Substitutions in a minibinder directed at a WHG domain-containing protein

The starting design was a 91-residue minibinder that rested its third and fourth helices against a largely helical site on a WHG domain-containing protein from Extibacter muris. All structures and binding effects described here were predicted by computation, and none is an experimental finding.

Target sequence: MIFGWKQMDRTMTDAAVCVSGYEALEAICRAFYQYATENPGVFNAMLWYNKFQSEETQNATEGMFSMIYRVFSTLNISKENSDHLIRTYRGFLEGFALLVNNHAFGNPISIEESFEISLQVIIAGTKALEGKK

Starting binder sequence: SHFLKFISGLSLDEQKRILIAMAKFVLNELKKKAKDPNKDFKGFGFEDKEDLVRMMEEVLQFIEDNIDEMDEDDVKDAFRFLIEFYKRVLQ

In silico complex, binder last:
């Protein structure tokens, strides 16, 4: 399943080409979501496998989210807050995609609009941490 | 494991053929167990046995679609996934 994370990381990297700051962060998050929802069975298997692979899987998934972490360093966000924020982004991206893939959203509103609104909510929260310790 | 050590001694092409054969074996075993009304796949997060079968069908297809691009580390990792799945879900 590490090959699936490698493909996802490549897709996220390609989405960030020639963009920076919050545009890069948004593009990366959208690329994650698109890959996860276009490959639902593979993505579910990747998440399942992660919980049984302690060190090796942690290194692979942390390497993948390191791109988002590097974007934080360009946004005047402290190292401490970046360490916390990566958990917010990972929890949002993985959790939202998993719920979509398992058809867990029963309310008949647009799931795609909810993803975009949620992304803007966490981006706004990220902006609020600029310059703070 | 002894299996992964044995596999590492084969050519990459042979490893890939064995990988596809093993993925098909695991899928077939899952389909057999999914037909048992008393079998429960707790701990995987699927409430529907058919969703679990569908997931493994997609994993097999993913391996087949990407087999030519996989290097030896990718193949070994795929073997580890299948071994772990078999041990935890099908044993």
């Amino acid at each position: 399943m590490i090959f699936g994370w490698k493909q996802m990381d490549r897709t996220m990297t390609d989405a960030a080409v020639c963009v920076s700051g919050y545009e890069a962060l948004e593009a990366i998050c959208r690329a994650f979501y698109q890959y996860a929802t276009e490959n639902p069975g593979v993505f579910n298997a990747m998440l399942w496998y992660n919980k049984f692979q302690s060190e090796e899987t942690q290194n692979a998934t942390e390497g993948m989210f390191s791109m988002i972490y590097r974007v934080f360093s360009t946004l005047n966000i402290s190292k401490e807050n970046s360490d916390h924020l990566i958990r917010t982004y990972r929890g949002f991206l993985e959790g939202f995609a998993l719920l979509v893939n398992n058809h867990a959203f029963g309310n008949p509103i647009s799931i795609e609009e909810s993803f975009e609104i949620s992304l803007q909510v966490i981006i706004a929260g990220t902006k609020a941490l600029e310059g703070k310790k | 494991s002894h299996f992964l050590k044995f596999i590492s001694g084969l050519s990459l092409d042979e490893q890939k053929r064995i990988l596809i054969a093993m993925a098909k074996f695991v899928l077939n075993e899952l389909k057999k167990k999914a037909k048992d009304p008393n079998k429960d796949f707790k701990g995987f997060g699927f409430e529907d046995k058919e969703d679990l079968v569908r997931m493994m069908e997609e994993v097999l297809q993913f391996i087949e679609d990407n087999i030519d691009e996989m290097d030896e580390d990718d193949v070994k990792d795929a073997f580890r996934f299948l071994i772990e799945f078999y041990k935890r879900v099908l044993q």

On binder helix 3, M55 lay against target G41 and A45, and E58 hydrogen-bonded to the G41 backbone. Binder F62 sat among target F3, G4, Q7 and V42, while N66 hydrogen-bonded to Q7. On helix 4, D74 formed a salt bridge with target K6, D77 hydrogen-bonded to the backbone of target M1 and I2, and F81 met target M1, A45, W48 and Y49. Binder E84, F85 and R88 covered the target's aromatic patch of W48, Y49 and F52. Each design was made from the best binder so far, termed the baseline, and compared with it.

For binding the target, F81L was predicted to be strongly detrimental. The phenylalanine had spanned target M1, A45, W48 and Y49, and with leucine the binder could not be placed reliably. The smaller side chain may have left this hydrophobic surface poorly filled, although there were no dependable new contacts to confirm it.

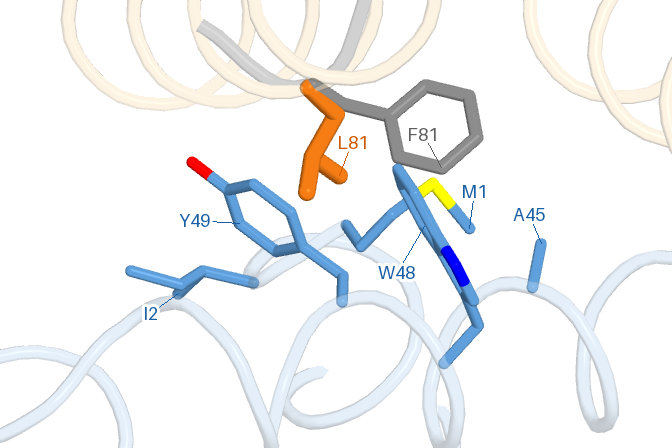
F81L laid onto the earlier design's pose near target M1, I2, A45, W48 and Y49, with the old side chain gray, the new one orange and target residues blue. Here and below, any dashes link polar atoms that lie close in one sampled model; some don't hold up in repeat predictions, and the text doesn't count them.

The R88I variant, modelled with the target, seemed about equal to the baseline and was not kept. Isoleucine lay against target F52 as arginine had, while binder E84 lost contact with target Y49. This helix 4 position apparently did not require a positive charge.

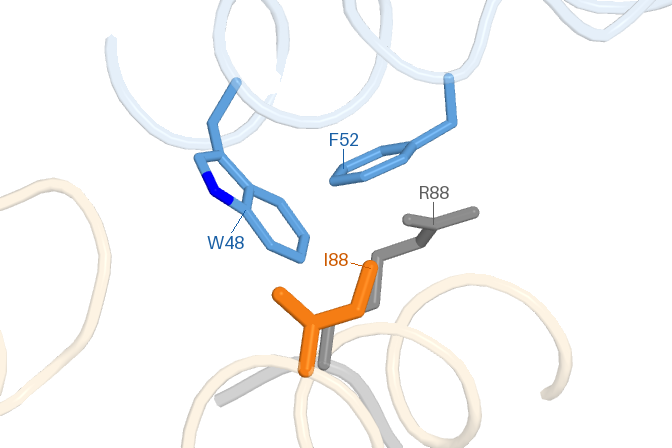
R88I beside target W48 and F52.

The binder carrying D77I was predicted to underperform the baseline. Aspartate had hydrogen-bonded to the backbone of target M1 and I2, whereas isoleucine, whose side chain cannot form such bonds, only grazed M1 and Y49. Binder E84 also left target F52. Losing the polar hold on the target's N-terminus was the likely cost.

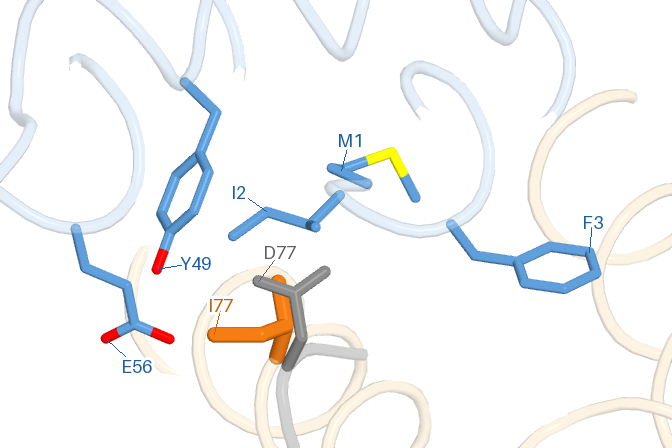
D77I with target M1, I2, F3, Y49 and E56.

With D51Q, predicted affinity went up. The aspartate on helix 3 had made no consistent target contact, but the longer, neutral glutamine hydrogen-bonded to target N102. Binder D71 also gained a salt bridge to target K6, while E84 lost contact with target Y49. Either new interaction could have contributed, and this design became the baseline.

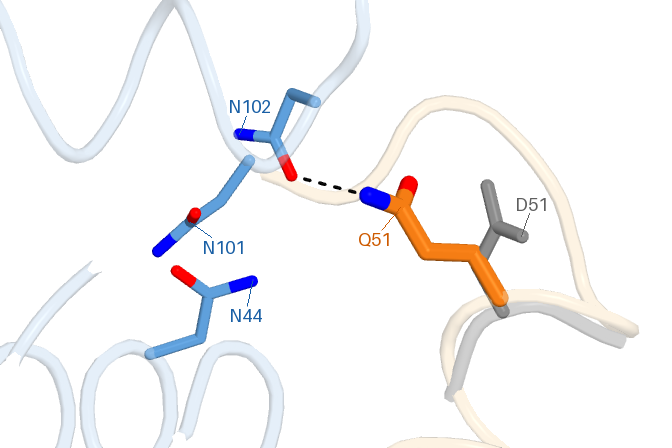
D51Q near target N44, N101 and N102.

Set against that baseline, V59I gave a weaker predicted binder. Valine on helix 3 had only brushed target G41, V42 and A45. Isoleucine made firmer contact with A45, but binder M55 lost its contact with target N44, suggesting that the added bulk disturbed the neighbouring fit.

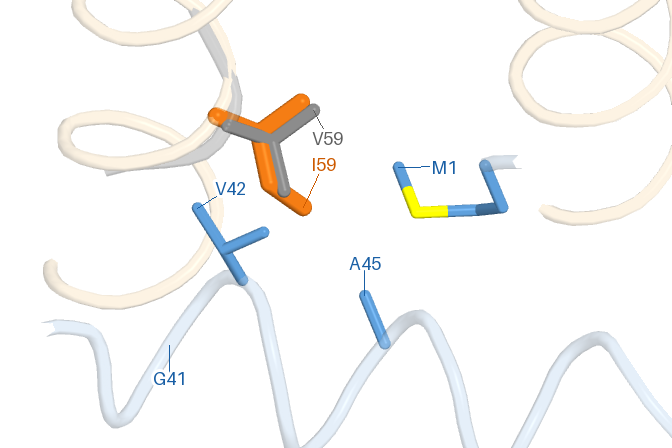
V59I with target M1, G41, V42 and A45.

As far as predicted binding went, F62L was highly detrimental. Leucine still reached target F3 and V42 but no longer met G4. Contacts were both gained and lost elsewhere, the losses including the hydrogen bond from binder D77 to target M1. A flat ring probably covered the backbone exposed at this glycine better than a branched side chain could.

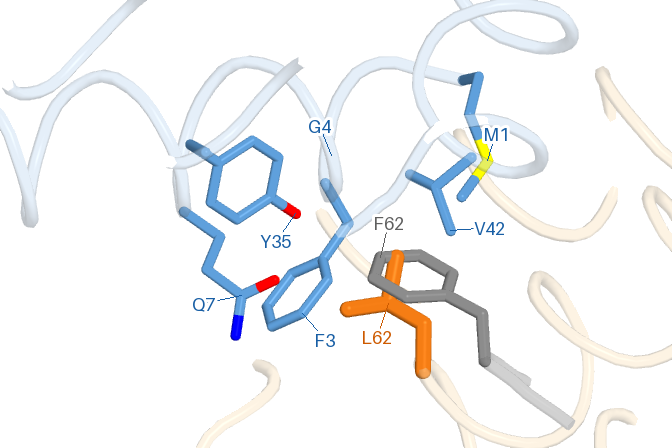
F62L among target M1, F3, G4, Q7, Y35 and V42.

Modelled in the complex, the design combining E58D and F62W appeared to be a stronger binder. The shorter D58 preserved the hydrogen bond to the backbone of target G41. Tryptophan kept the contacts with target F3, G4 and V42, extended to M1 and Q7, and hydrogen-bonded to Q7. Its larger ring and NH donor offered a plausible explanation, but neither substitution was tested alone. Both were carried forward with D51Q.

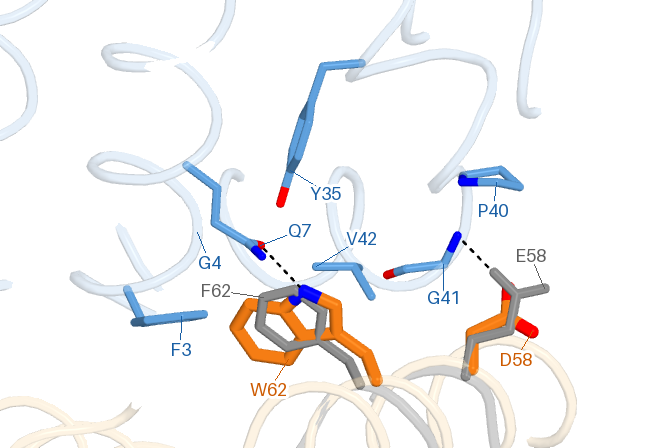
E58D and F62W with target F3, G4, Q7, G41 and V42.

The design bearing A78N fell short of the new baseline in computed binding. Alanine and asparagine alike made only glancing contact with target M1 from helix 4, and binder E69 lost its contact with target F3. The amide gained no evident partner, but the local contacts did not clearly explain the decline.

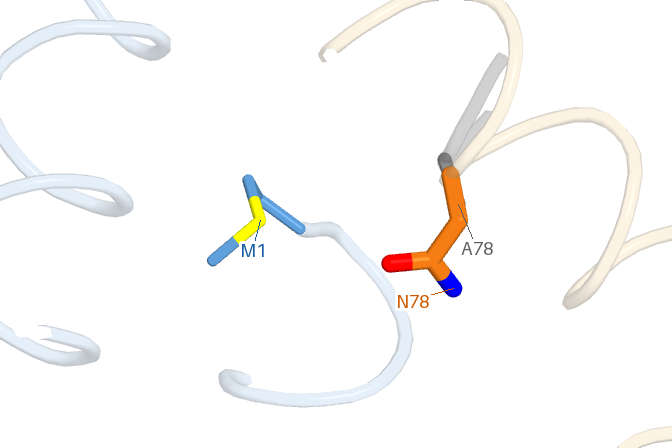
A78N beside target M1.

For M55F together with F85M, predicted affinity dropped sharply. Binder M55 had fitted against target G41, N44 and A45, and F85 against target W48, but the variant yielded no trustworthy binding arrangement. Crowding by a rigid ring at 55 and loss of aromatic packing at 85 were both possible causes, and they could not be separated.

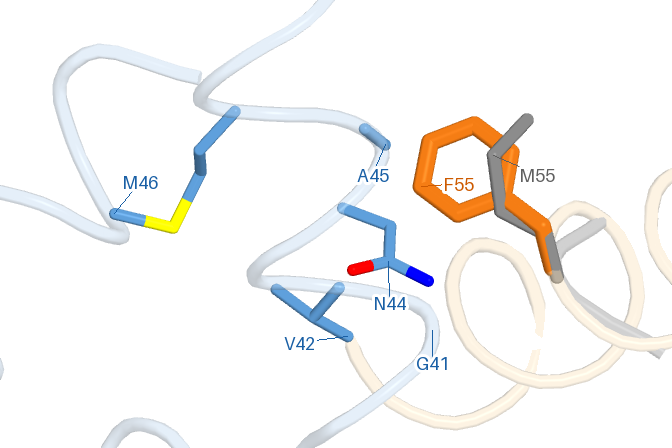
M55F laid onto the earlier design's pose near target G41, V42, N44, A45 and M46.

The V89H variant, compared with the baseline, was expected to bind more weakly. Near the end of helix 4, both valine and histidine merely skimmed target W48, so the contacts left this result unexplained.

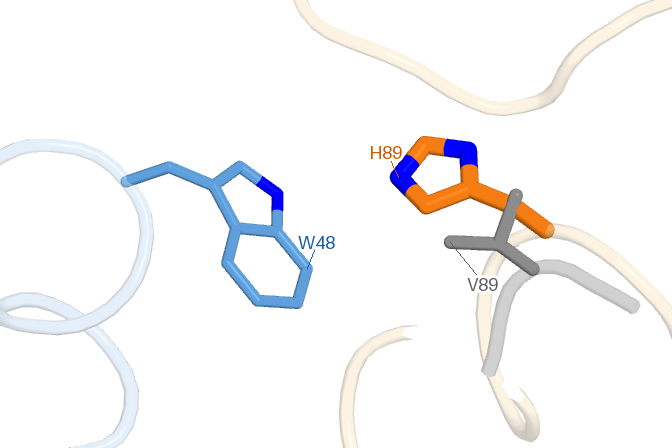
V89H beside target W48.

In terms of modelled binding, D74L was very harmful. Leucine lay against target I2, F3 and K6, and binder F46 gained contact with target W48, but the salt bridge from position 74 to K6 was gone. Additional nonpolar contact apparently could not replace that charge pair.

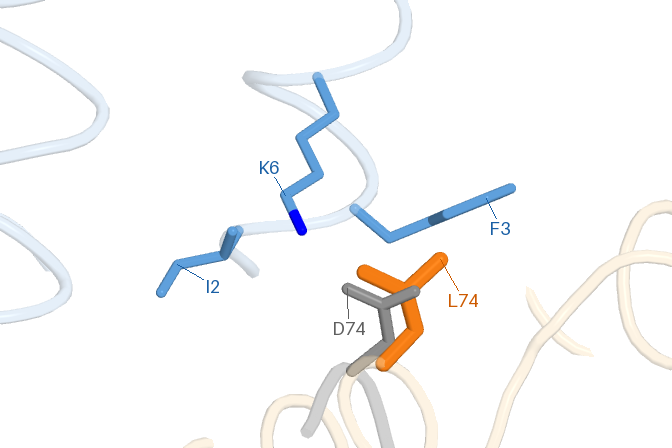
D74L with target I2, F3 and K6.

The W62T variant looked like a much weaker binder in the modelled complex. Threonine retained only target V42, giving up M1, F3, G4 and Q7, including the hydrogen bond. Binder D74 also lost its packing against target F3. Like the leucine result, this suggested that position 62 needed a large aromatic side chain to span the site.

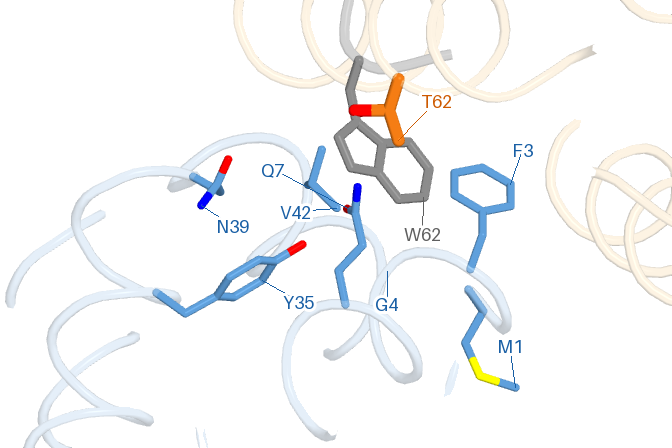
W62T among target M1, F3, G4, Q7 and V42.

The binder carrying D74R was predicted to trail the baseline by a wide margin. Arginine stayed against target F3 but lost the salt bridge, placing a positive charge near target K6. Binder E69 and E84 also left target F3 and F52, respectively. Since both leucine and arginine fared poorly, the negative charge at 74 was probably the important feature.

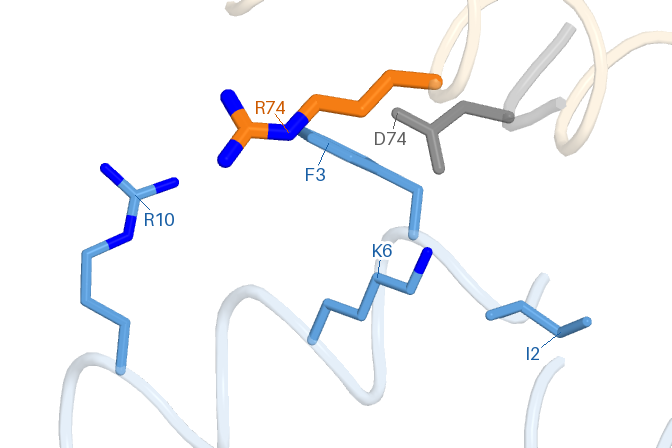
D74R with target I2, F3, K6 and R10.

When N66V was paired with E84R, computed affinity fell steeply. Valine kept contact with target F3 but could not hydrogen-bond to Q7, and binder M70 lost its own contact with F3. Arginine at 84 touched target Y49 as well as F52. The lost hydrogen bond may have mattered, but so may the charge reversal at 84.

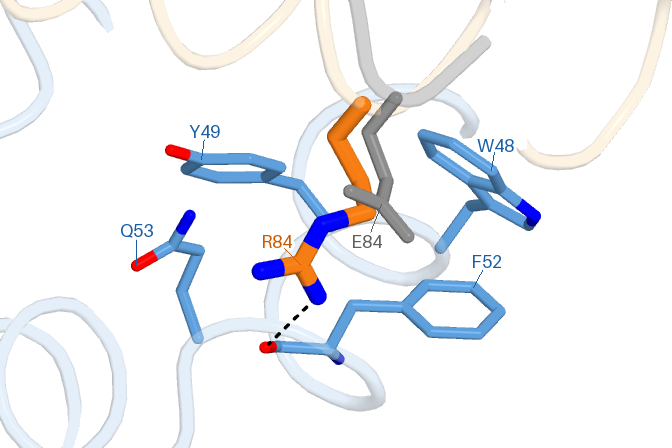
E84R near target W48, Y49, F52 and Q53.

Relative to the baseline, the design with E69K and M70L was a far weaker predicted binder. E69 on helix 3 had rested on target F3 and formed a salt bridge with target R10, whereas lysine lost the bridge and scarcely reached F3. Leucine in the adjoining loop kept methionine's contact with F3. Repulsion between lysine and R10 was a reasonable inference, although M70L could also have contributed.

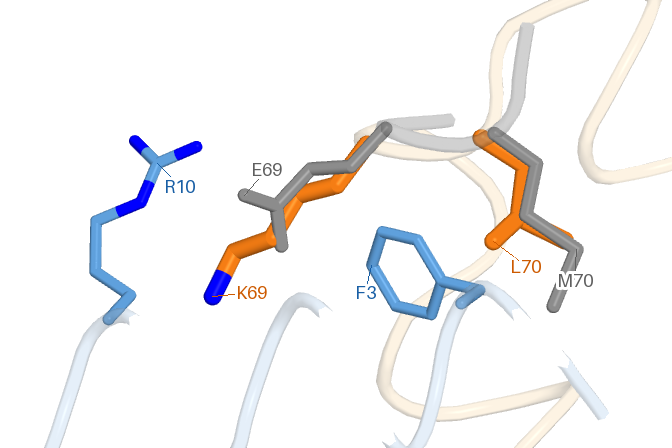
E69K and M70L with target F3 and R10.

For target binding, R80K combined with F81V was predicted to be severely detrimental. On helix 4, R80 had paired with target E56, and F81 had covered target M1, A45, W48 and Y49. The variant could not be positioned with any certainty. This resembled F81L and was consistent with a need for the ring at 81, though the effect of R80K remained unknown.

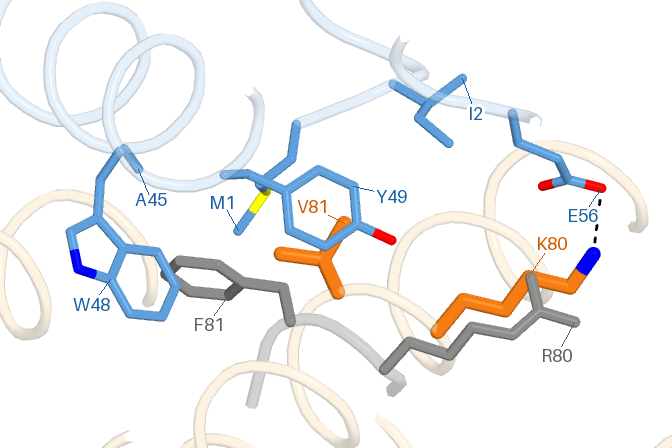
R80K and F81V with target M1, A45, W48, Y49 and E56.

Modelled with the target, the variant containing R80H and E84N appeared to bind far more weakly. The shorter, largely uncharged histidine lost the salt bridge to target E56 and only grazed Y49, while asparagine maintained contact with target F52. The missing bridge was the clearest change, but neither substitution was isolated.

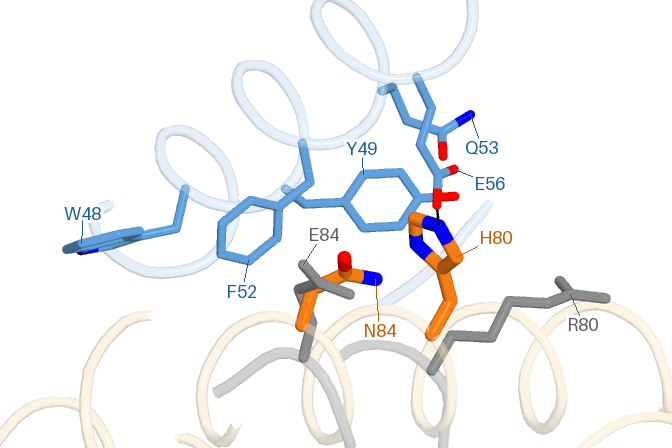
R80H and E84N near target W48, Y49, F52, Q53 and E56.

The binder carrying A78E was predicted to outperform the baseline and was carried forward. Where alanine had hardly reached target M1, glutamate lay against it and hydrogen-bonded to its backbone. Asparagine had made no such bond, so polarity alone seemed insufficient. Glutamate's greater reach, perhaps aided by its negative charge near the target's N-terminus, could account for the difference.

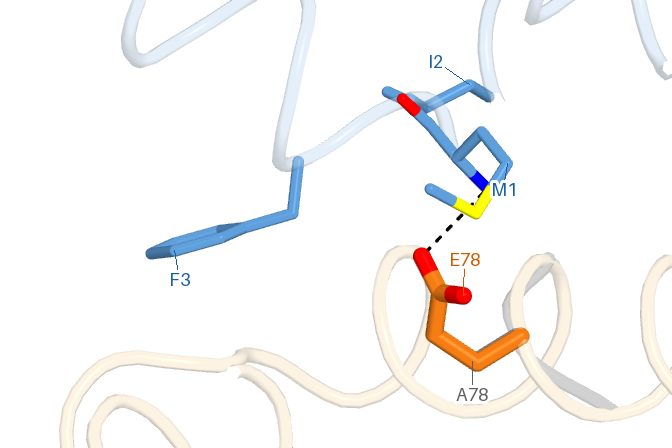
A78E with target M1, I2 and F3.

With N66Q and E69M, predicted affinity stayed roughly level, and the baseline was retained. Glutamine preserved both the contact with target F3 and the hydrogen bond to target Q7. Methionine lay against F3 as E69 had, and in this baseline E69 showed no salt bridge to lose. The preserved contacts probably explained the tolerance.

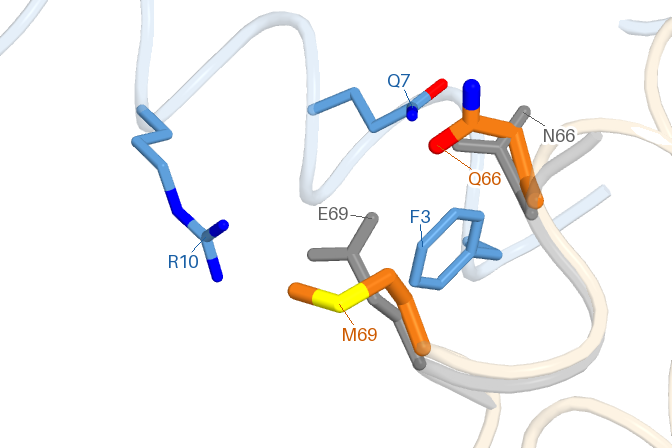
N66Q and E69M with target F3, Q7 and R10.

The best design overall carried D51Q, E58D, F62W and A78E. It was predicted to bind far better than the starting design, and its interface was modelled with confidence.

Final binder sequence: SHFLKFISGLSLDEQKRILIAMAKFVLNELKKKAKDPNKDFKGFGFEDKEQLVRMMEDVLQWIEDNIDEMDEDDVKDEFRFLIEFYKRVLQ

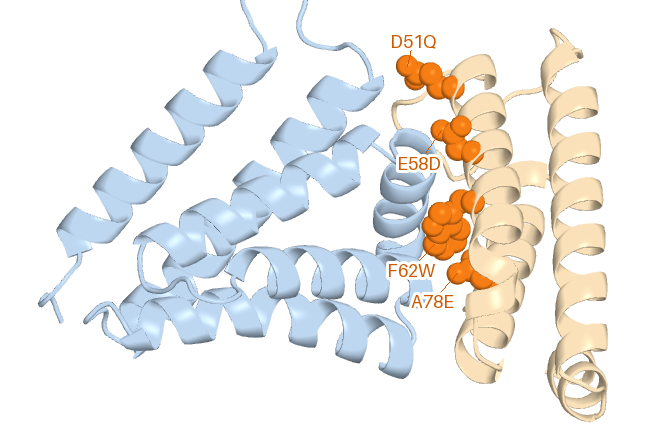
The whole final complex, with the target pale blue, the binder pale orange and the side chains that differ from the start as orange spheres.

Against this target, the predictions favored large aromatic side chains at binder positions 62 and 81. The best design used tryptophan at 62 to cover target M1, F3, G4, Q7 and V42, and phenylalanine at 81 to cover target M1, A45, W48 and Y49. Acidic residues were preferred facing the start of the target chain, with binder D74 paired to target K6, and D77 and E78 bonded to the N-terminal backbone. Glutamine was favored over aspartate at 51, although its bond to target N102 was not among the final design's contacts.

Evidence from paired substitutions was less certain. It supported keeping binder M55 against target G41, N44 and A45, an acid at 58 for the G41 backbone, an amide at 66 for target Q7, arginine at 80 for target E56, and phenylalanine at 85 for target W48. R88I and the combination of N66Q and E69M were tolerated. The predictions argued against smaller, nonaromatic residues at 62 or 81, removal of the acids at 74 or 77, and possibly a positive charge at 69. Positions with little target contact also needed care, since isoleucine at 59, asparagine at 78 and histidine at 89 each weakened predicted binding.